# Shaping a minibinder against a bacterial acetyltransferase

The target was a GCN5 family acetyltransferase from *Rossellomorea marisflavi*, possibly just one domain of the full protein.

Target sequence: MILPPHNGVIVTRDFDQSRLMEIQEVYHSVGWNKHSLDVILEIYRKSNVFSMVYVDGRVRGMGRALSDGVFNAAIYDVVTHVDAQQQGLGARIMDDLLDQLAPVSCVHLIATTGNEGFYLKQGLSPLKTGMARYRNEKLEKEYLIKEK

The starting point was a helical minibinder of 94 residues: NEIEEYRKYQYEEKVKRYLETIVNLLFEILKEDEKKAKIFLEIVVLFVKALFTDDKKERAKILKEIEKKIKKFKKYSPVLADFLSDFLEVIKKR

The two are predicted to dock like this:
Amino acid sequence: MILPPHNGVIVTRDFDQSRLMEIQEVYHSVGWNKHSLDVILEIYRKSNVFSMVYVDGRVRGMGRALSDGVFNAAIYDVVTHVDAQQQGLGARIMDDLLDQLAPVSCVHLIATTGNEGFYLKQGLSPLKTGMARYRNEKLEKEYLIKEK
Amino acid sequence: NEIEEYRKYQYEEKVKRYLETIVNLLFEILKEDEKKAKIFLEIVVLFVKALFTDDKKERAKILKEIEKKIKKFKKYSPVLADFLSDFLEVIKKR
Repeated sequence: MILPPHNGVIVTRDFDQSRLMEIQEVYHSVGWNKHSLDVILEIYRKSNVFSMVYVDGRVRGMGRALSDGVFNAAIYDVVTHVDAQQQGLGARIMDDLLDQLAPVSCVHLIATTGNEGFYLKQGLSPLKTGMARYRNEKLEKEYLIKEK
Repeated sequence: NEIEEYRKYQYEEKVKRYLETIVNLLFEILKEDEKKAKIFLEIVVLFVKALFTDDKKERAKILKEIEKKIKKFKKYSPVLADFLSDFLEVIKKR
């Protein structure tokens, strides 16, 4: 018999495809319901840096990044299960991702609305010259500067 | 011994998770592309057959057929073909 770690929290750096259903459950728990299994599989297989949090043997938090390993990385989808929030798991994910990305010159992300303070506490700063194009009108209205 | 029992348990749990995922993937594919879903299902049936075949020689034949069909399936979805290939490698370790 193998006992879980104290508090039952394990952080790994591997994407385990056998856990797709659990990963989907995390996305769905925070209202991201367009994450079908094949979409999740595709975006994770196209990512190359992961931080995956297990609580009591189930996936309860994720973070992923795309990195060239030298100059640039983009962090996406730092998400914790609604039932596991307020336990510092998001901070652990970010700490682990930033540790893995320590040799990379530029690490970027776009915070979801209202979560900017969390990333400031993780040592990130707002960008002065961020530029984006969104194909979805809702995302455009939410994230792009409208005035001009 | 306890180490072998633990490894068998972990293998069985991993296979269960893959099978659950496969069933749900099939339903997602069926909504979008009936031809892709049919080919995917053919591969799934072979996986189930391999899991219930105890004769090593016959199981090896089934595993080889699975590999061949996964290669042909790649034109429909490289991502799903890679997923099925990973599951094939899990099954081979039994």

The site on the target combined a loop running through Asp16, Gln17, Ser18 and Arg19, a second loop residue, Ser36, and the helical residues Leu20, Met21, Glu22, Leu37, Asp38, Leu41, Glu42 and Arg45. The binder faced it with helices 1 and 4.

All structures and binding outcomes here are computational predictions; none came from an assay. A script chose the swaps, always in the binder, and each design was built on and compared with the best so far, called the template.

## Design 1

Arg17Glu + Asn24Met yielded a binder predicted to grip the target far less firmly than the starting template. In helix 1, Arg17 had hydrogen-bonded to target Ser18 and lain against Arg19, while Asn24 touched target Met21. Reversing the charge beside an arginine sounds attractive, but the variant found no reliable binding position, so its contacts could not be read.

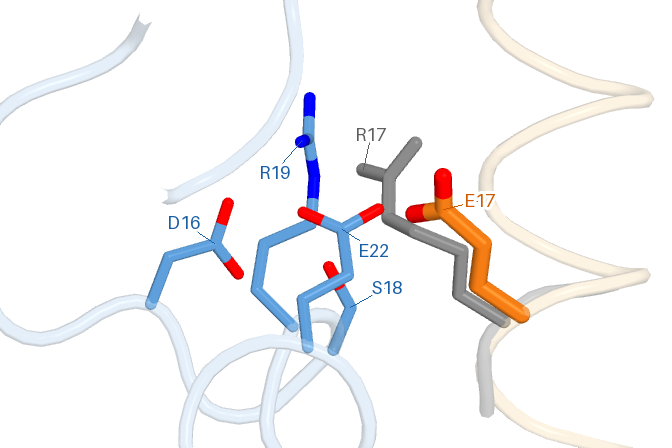
Arg17Glu near target Asp16, Ser18 and Arg19, with the old side chain gray, the new one orange and target residues blue. Here and below, any dashes link polar atoms that lie close in one sampled model; the text goes by what most predictions agree on, which may be fewer bonds.

## Design 2

Glu20Asn + Glu28Leu + Phe83Met + Asp86Glu versus the template: predicted advantage to the template. Asn20 still touched target Met21. Leu28, whose side chain cannot hydrogen-bond, lost Glu28's bonds to the backbone of target Leu37 and Asp38. On helix 4, Met83 missed target Leu20, which the phenyl ring had reached, and Glu86 lost the salt bridge to target Arg45. Any of these losses could have contributed.

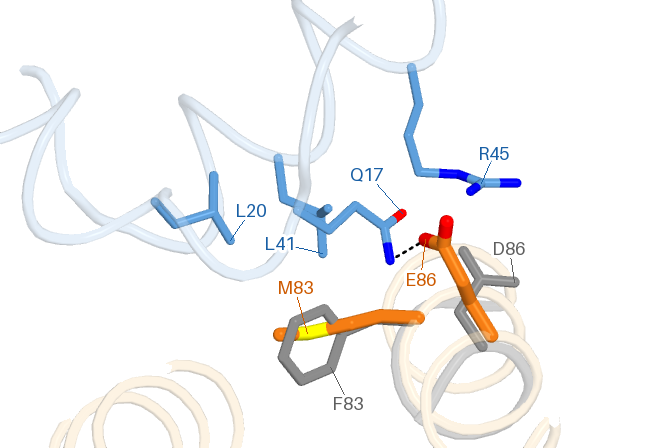
Phe83Met and Asp86Glu with target Gln17, Leu20, Leu41 and Arg45.

## Design 3

Owing to Thr21Val + Glu89Asn, the modelled complex strengthened greatly. Position 21 rested on target Leu20 before and after. Valine is shaped like threonine but has a methyl in place of the hydroxyl, which plausibly suits a greasy neighbor better. Position 89 made no lasting target contact either way, though its share cannot be separated out. This design became the template, with Arg17 now also forming a salt bridge to target Asp16.

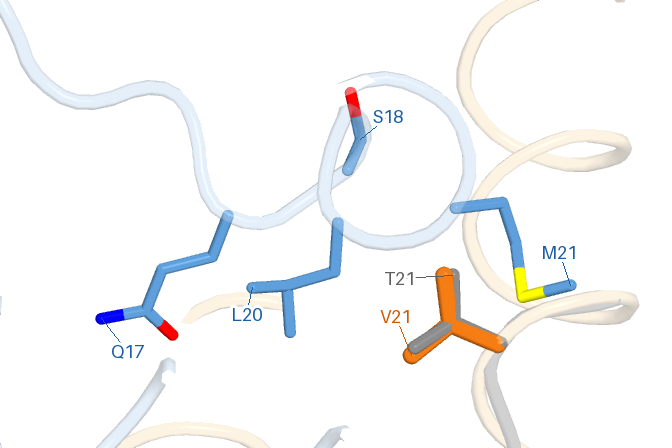
Thr21Val with target Gln17, Ser18, Leu20 and Met21.

## Design 4

The Glu32Met + Pro78Val variant roughly kept its predicted affinity. Glu32 had sat near the like charge of target Asp38, and Pro78 had only grazed target Arg45. Neither replacement touched the target consistently, suggesting that these edge positions mattered little. The template stayed.

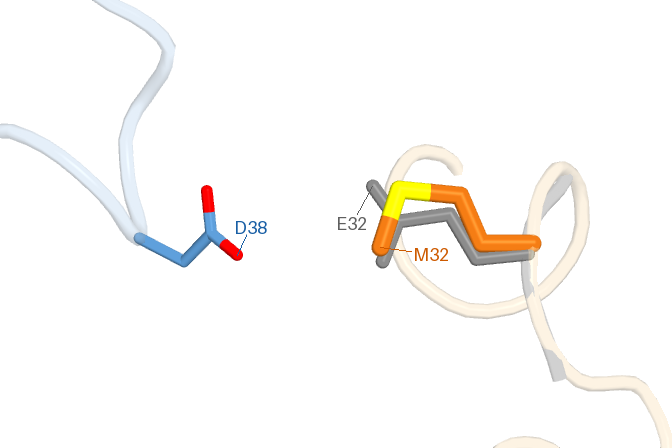
Glu32Met with target Asp38.

## Design 5

I'd call Asn24Tyr + Leu25Asn + Glu28Lys + Val79Leu a heavy loser for predicted binding. No dependable complex emerged. Leu25 had nestled against target Leu37, Asp38 and Leu41, so a polar asparagine may have spoiled hydrophobic packing there. The neighboring swaps added bulk beside target Met21 and replaced the glutamate bonded to the target's backbone, leaving Leu79 impossible to judge.

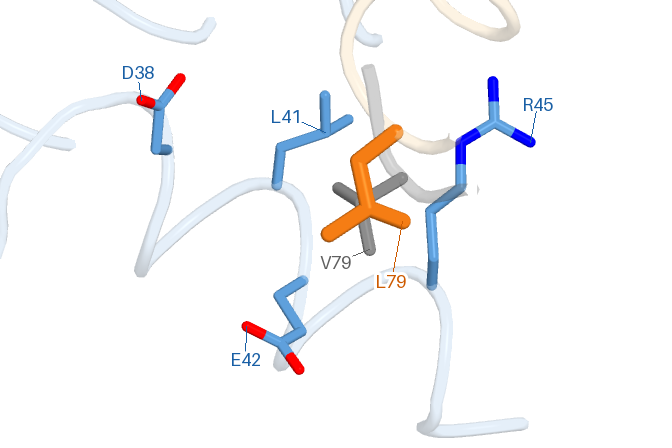
Val79Leu with target Asp38, Leu41, Glu42 and Arg45.

## Design 6

With Arg17Glu + Asn24Arg + Pro78Arg + Phe83Tyr, the predicted association deteriorated sharply. The model could not place this binder with confidence. Phe83 had lain across target Gln17, Leu20 and Leu41, where tyrosine's hydroxyl might lack a partner. Arg17's links to the target loop were also at stake, so the cause remained open.

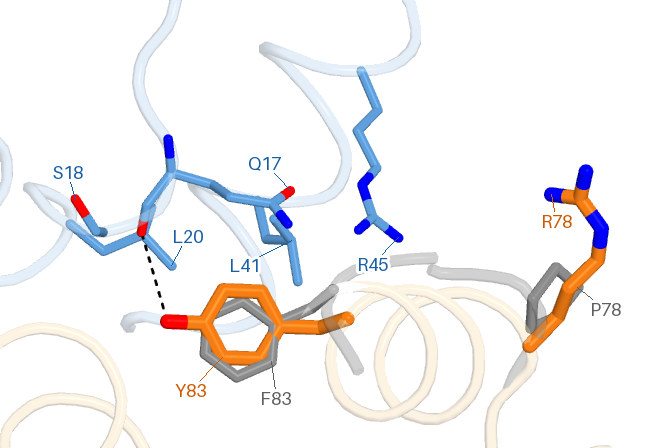
Phe83Tyr and Pro78Arg with target Gln17, Leu20, Leu41 and Arg45.

## Design 7

Arg17Lys + Glu28Arg + Pro78Arg + Leu80Lys produced a binder expected to hold the target much more loosely. Salt bridges did appear: Lys17 to target Glu22, Arg28 and Lys80 to target Asp38, and the binder's Lys14 to target Asp16. But position 17 lost its bonds to target Asp16 and Ser18, position 28 lost its backbone hydrogen bonds, and Arg78 found no stable partner. Exposed charge pairs, which compete with water, apparently could not compensate.

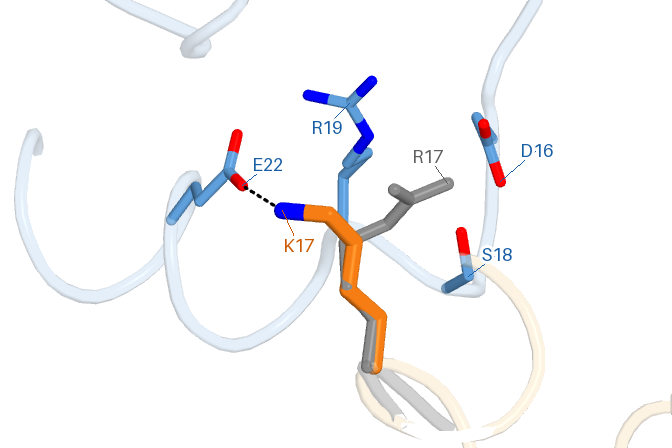
Arg17Lys with target Asp16, Ser18, Arg19 and Glu22.

## Design 8

Tyr18Ala + Leu25Tyr + Asp82Ile + Asp86Glu against the template: a wide predicted advantage to the template. The variant had no trustworthy docked position. Alanine removed a ring that had leaned on target Gln17 and Ser18, and isoleucine could not repeat Asp82's hydrogen bond to target Gln17. Tyrosine may also have been too large for Leu25's place beside target Leu37 and Leu41.

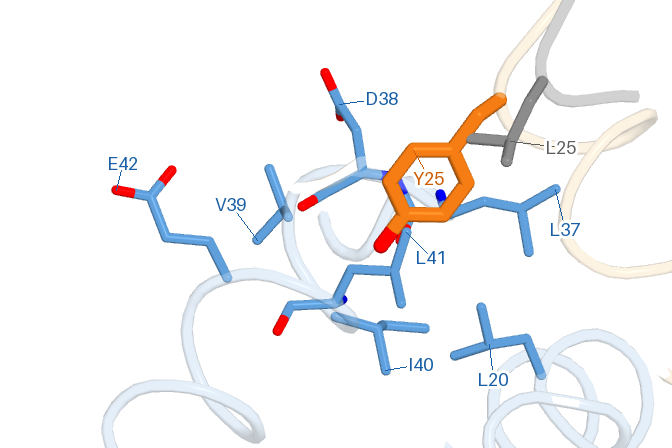
Leu25Tyr, laid onto the earlier design's pose, with target Leu37, Asp38 and Leu41.

## Design 9

Owing to Val21Phe + Glu28Asp + Glu32Asp + Val79Pro, the computed complex weakened severely. No clear binding arrangement survived, so the explanations are guesses. Phenylalanine may have crowded target Leu20, the shorter Asp28 may have fallen short of the target's backbone, and proline may have distorted helix 4 where it met target Leu41 and Glu42.

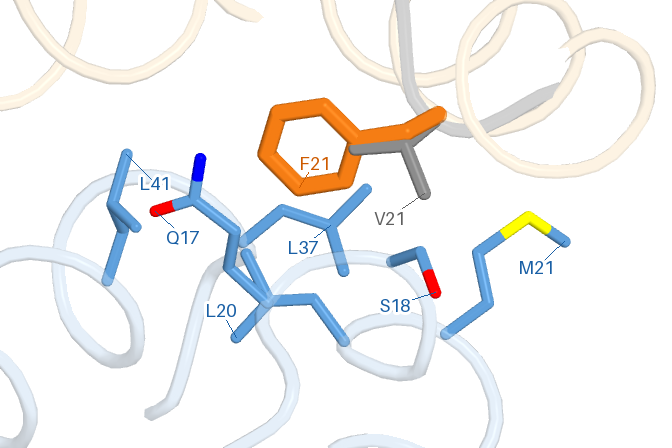
Val21Phe with target Leu20, Met21, Leu37 and Leu41.

## Design 10

The Arg17Glu + Glu32Leu variant lost a great deal of predicted affinity. Glu17 kept a hydrogen bond to target Ser18 and paired with target Arg19, but gave up the bridge to target Asp16, which the binder's Lys14 picked up. Leu32 stayed clear of the target. Since design 4 had tolerated a hydrophobic residue at 32, losing Arg17 was the likelier cause, despite its like-charged neighbor.

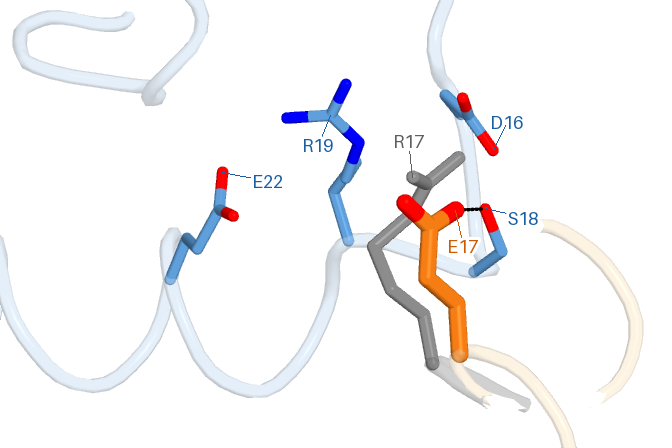
Arg17Glu with target Asp16, Ser18, Arg19 and Glu22.

## Design 11

I'd call Lys49Glu + Val79Leu + Val90His a winner for predicted binding. Leu79 kept valine's contacts with target Leu41 and Glu42 and extended to Arg45. Positions 49 and 90 stayed off the interface. Leucine's longer reach and greater liking for helices offer a plausible explanation, although the swap was not isolated and had not rescued design 5. All three swaps entered the template.

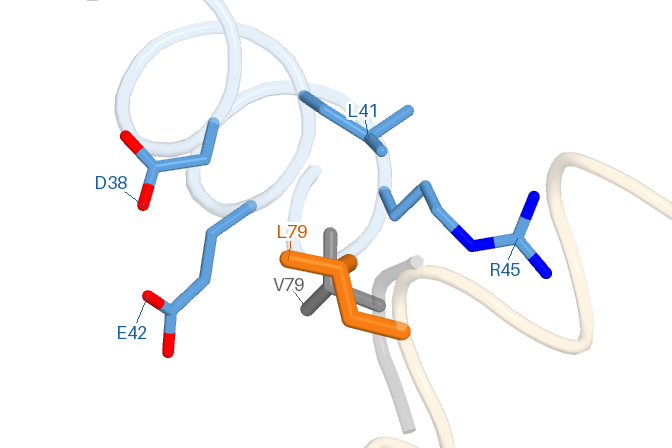
Val79Leu with target Asp38, Leu41, Glu42 and Arg45.

## Design 12

With Arg17Gln + Asn24Leu + Glu28Met + Phe83Ile, the modelled association fell off steeply. The binder's placement became too uncertain to interpret. These swaps removed the charge paired with target Asp16, the carboxylate bonded to the target's backbone and the ring against target Leu20 and Leu41. Extra hydrophobicity along helix 1 was apparently no substitute.

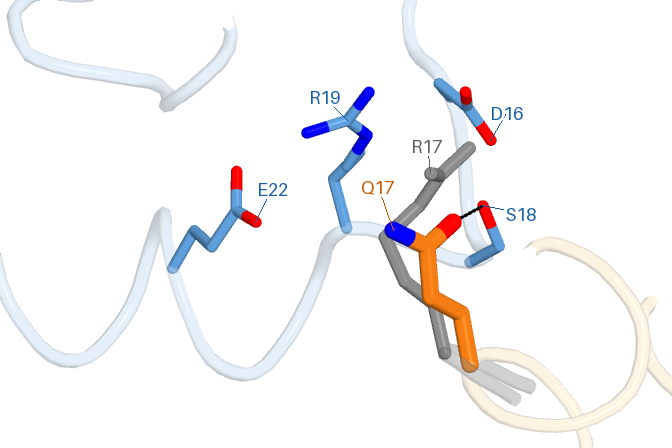
Arg17Gln with target Asp16, Ser18, Arg19 and Glu22.

## Design 13

Lys14Leu + Leu79Tyr gave a binder predicted to grip less firmly than the template. Tyr79 kept leucine's partners and added target Lys46, but Leu14 only brushed target Ser18, where lysine had rested. Elsewhere, Arg17 lost its bridge to target Asp16, and Asp86 left target Gln17. The larger ring may have nudged the binder off the loop, or Lys14 may have been helping hold it there.

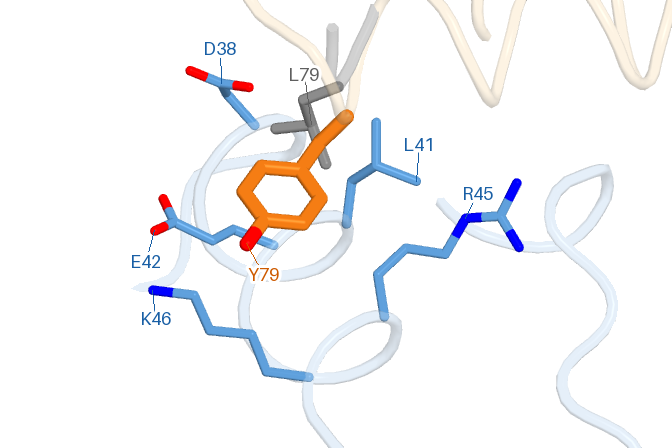
Leu79Tyr with target Leu41, Glu42, Arg45 and Lys46.

## Design 14

Val15Ser + Phe27Lys + Leu30Glu + Lys69Arg versus the template: predicted advantage to the variant. None of these positions, in helices 1 and 3, held a steady target contact before or after, and Asn24 even lost touch with target Leu37. The contacts do not explain the gain. Making helix 1 more polar may have affected the binder's own fold. All four swaps were carried forward.

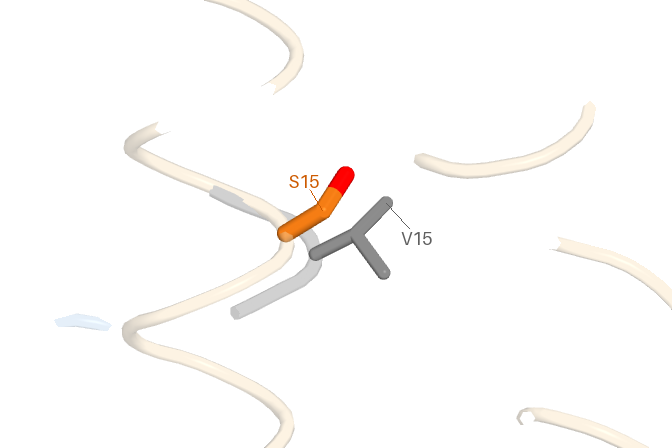
Val15Ser, with no target residue close enough to be drawn.

## Design 15

Owing to Glu13Phe + Asp86His, the complex was predicted to weaken greatly. Phe13 just skimmed target Arg19, and His86 lay against target Gln17 as aspartate had. The losses came elsewhere: Arg17's bonds to target Asp16 and Ser18, and Asp82's packing against target Arg45. Either ring may have shifted the fit, and both swaps removed acids near target arginines.

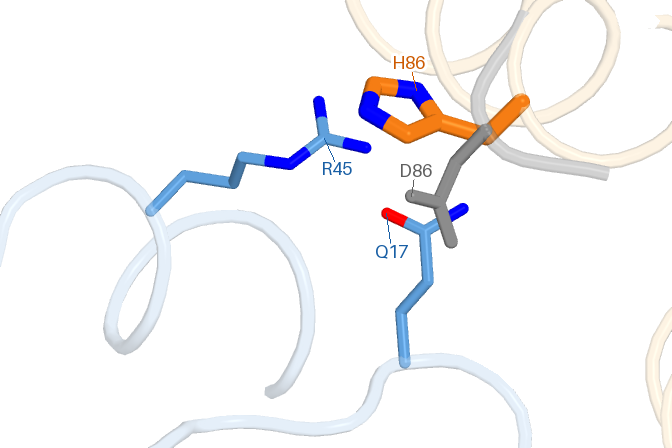
Asp86His with target Gln17 and Arg45.

## Design 16

The Lys14Gln + Leu79Arg + Phe83Glu variant shed much of its expected affinity. It settled into no convincing complex. Leu79 and Phe83 had both covered target Leu41, and putting charges against that hydrophobic side chain would probably be costly, since they must shed water to get there. Any effect of Gln14 near target Ser18 was obscured.

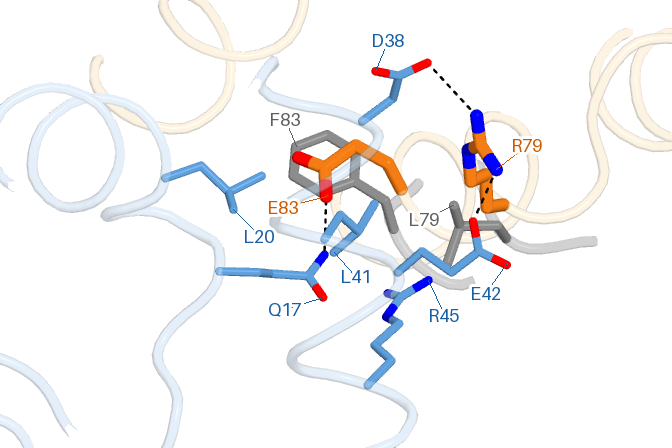
Leu79Arg and Phe83Glu with target Leu20, Leu41, Glu42 and Arg45.

## Design 17

I'd call Tyr6Phe + Tyr9Phe + Arg17Tyr + Asn24Phe a major loser for predicted binding. The model offered no credible docking. Positions 6 and 9 had been away from the target, so suspicion fell on the others: Tyr17 could not form a salt bridge with target Asp16, and Phe24 may have crowded target Met21.

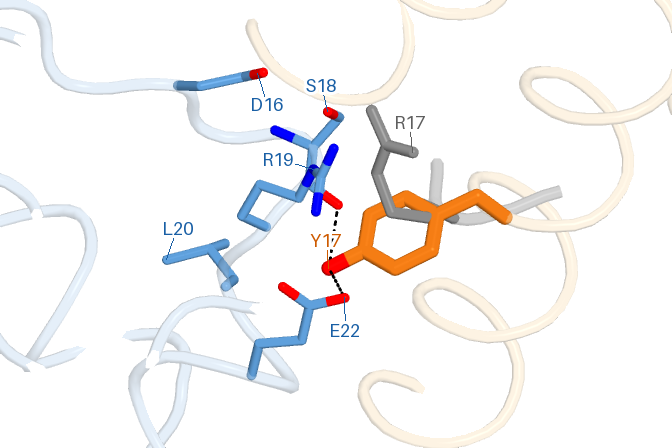
Arg17Tyr with target Asp16, Ser18 and Arg19.

## Design 18

With Arg17Asn + Glu20Tyr + Leu79Val, the predicted association seemed to deteriorate. Asn17 still touched target Ser18 but lost the hydrogen bond and the bridge to target Asp16. Tyr20 met target Met21, just as glutamate had. Val79 no longer reached target Arg45, and Phe83 slipped off target Leu20. Shortening side chains on both helices probably loosened the fit.

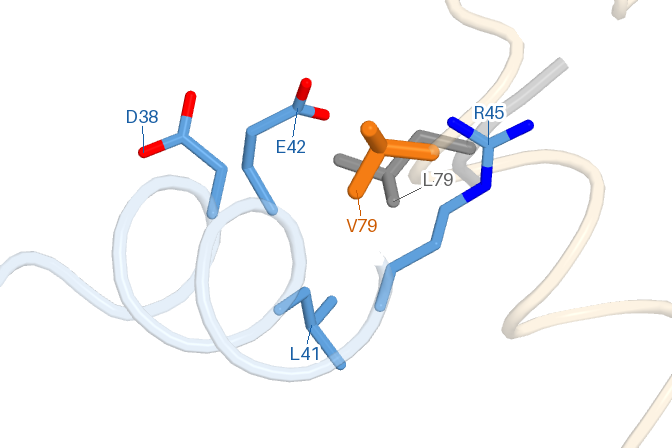
Leu79Val with target Asp38, Leu41, Glu42 and Arg45.

## The final binder

Design 14 was the best overall, with a confidently modelled interface and predicted binding far better than at the start. It carried Val15Ser + Thr21Val + Phe27Lys + Leu30Glu + Lys49Glu + Lys69Arg + Val79Leu + Glu89Asn + Val90His.

Final sequence: NEIEEYRKYQYEEKSKRYLEVIVNLLKEIEKEDEKKAKIFLEIVVLFVEALFTDDKKERAKILKEIEKRIKKFKKYSPLLADFLSDFLNHIKKR

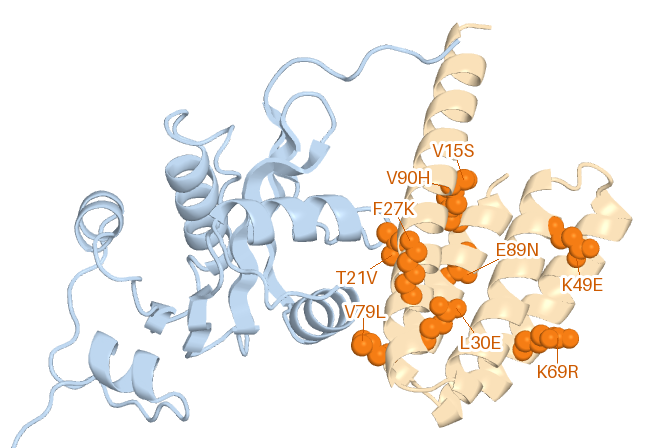
The final complex, with the target pale blue, the binder pale orange and side chains that differ from the start as orange spheres.

## What this target wants

The predictions favor a closely fitted hydrophobic center: binder Val21 on target Leu20, Leu25 on target Leu37, Leu79 on target Leu41, and Phe83 spanning target Leu20 and Leu41.

Around it, they favor specific polar partners: binder Arg17 for target Asp16 and Ser18, Glu28 for the backbone of target Leu37 and Asp38, and Asp82 for target Arg45. A compact Asn24 suited target Met21, while Lys14, Tyr18 and Asp86 lined the target's loop.

Every design that replaced Arg17, Asn24, Glu28 or Phe83 was predicted to bind worse, though always with other swaps present, so these preferences are inferences. The models argue against aromatic rings at 21, 24, 25 or 79, against charges in the hydrophobic center, and against trading established hydrogen bonds for new salt bridges merely because like charges sit close together.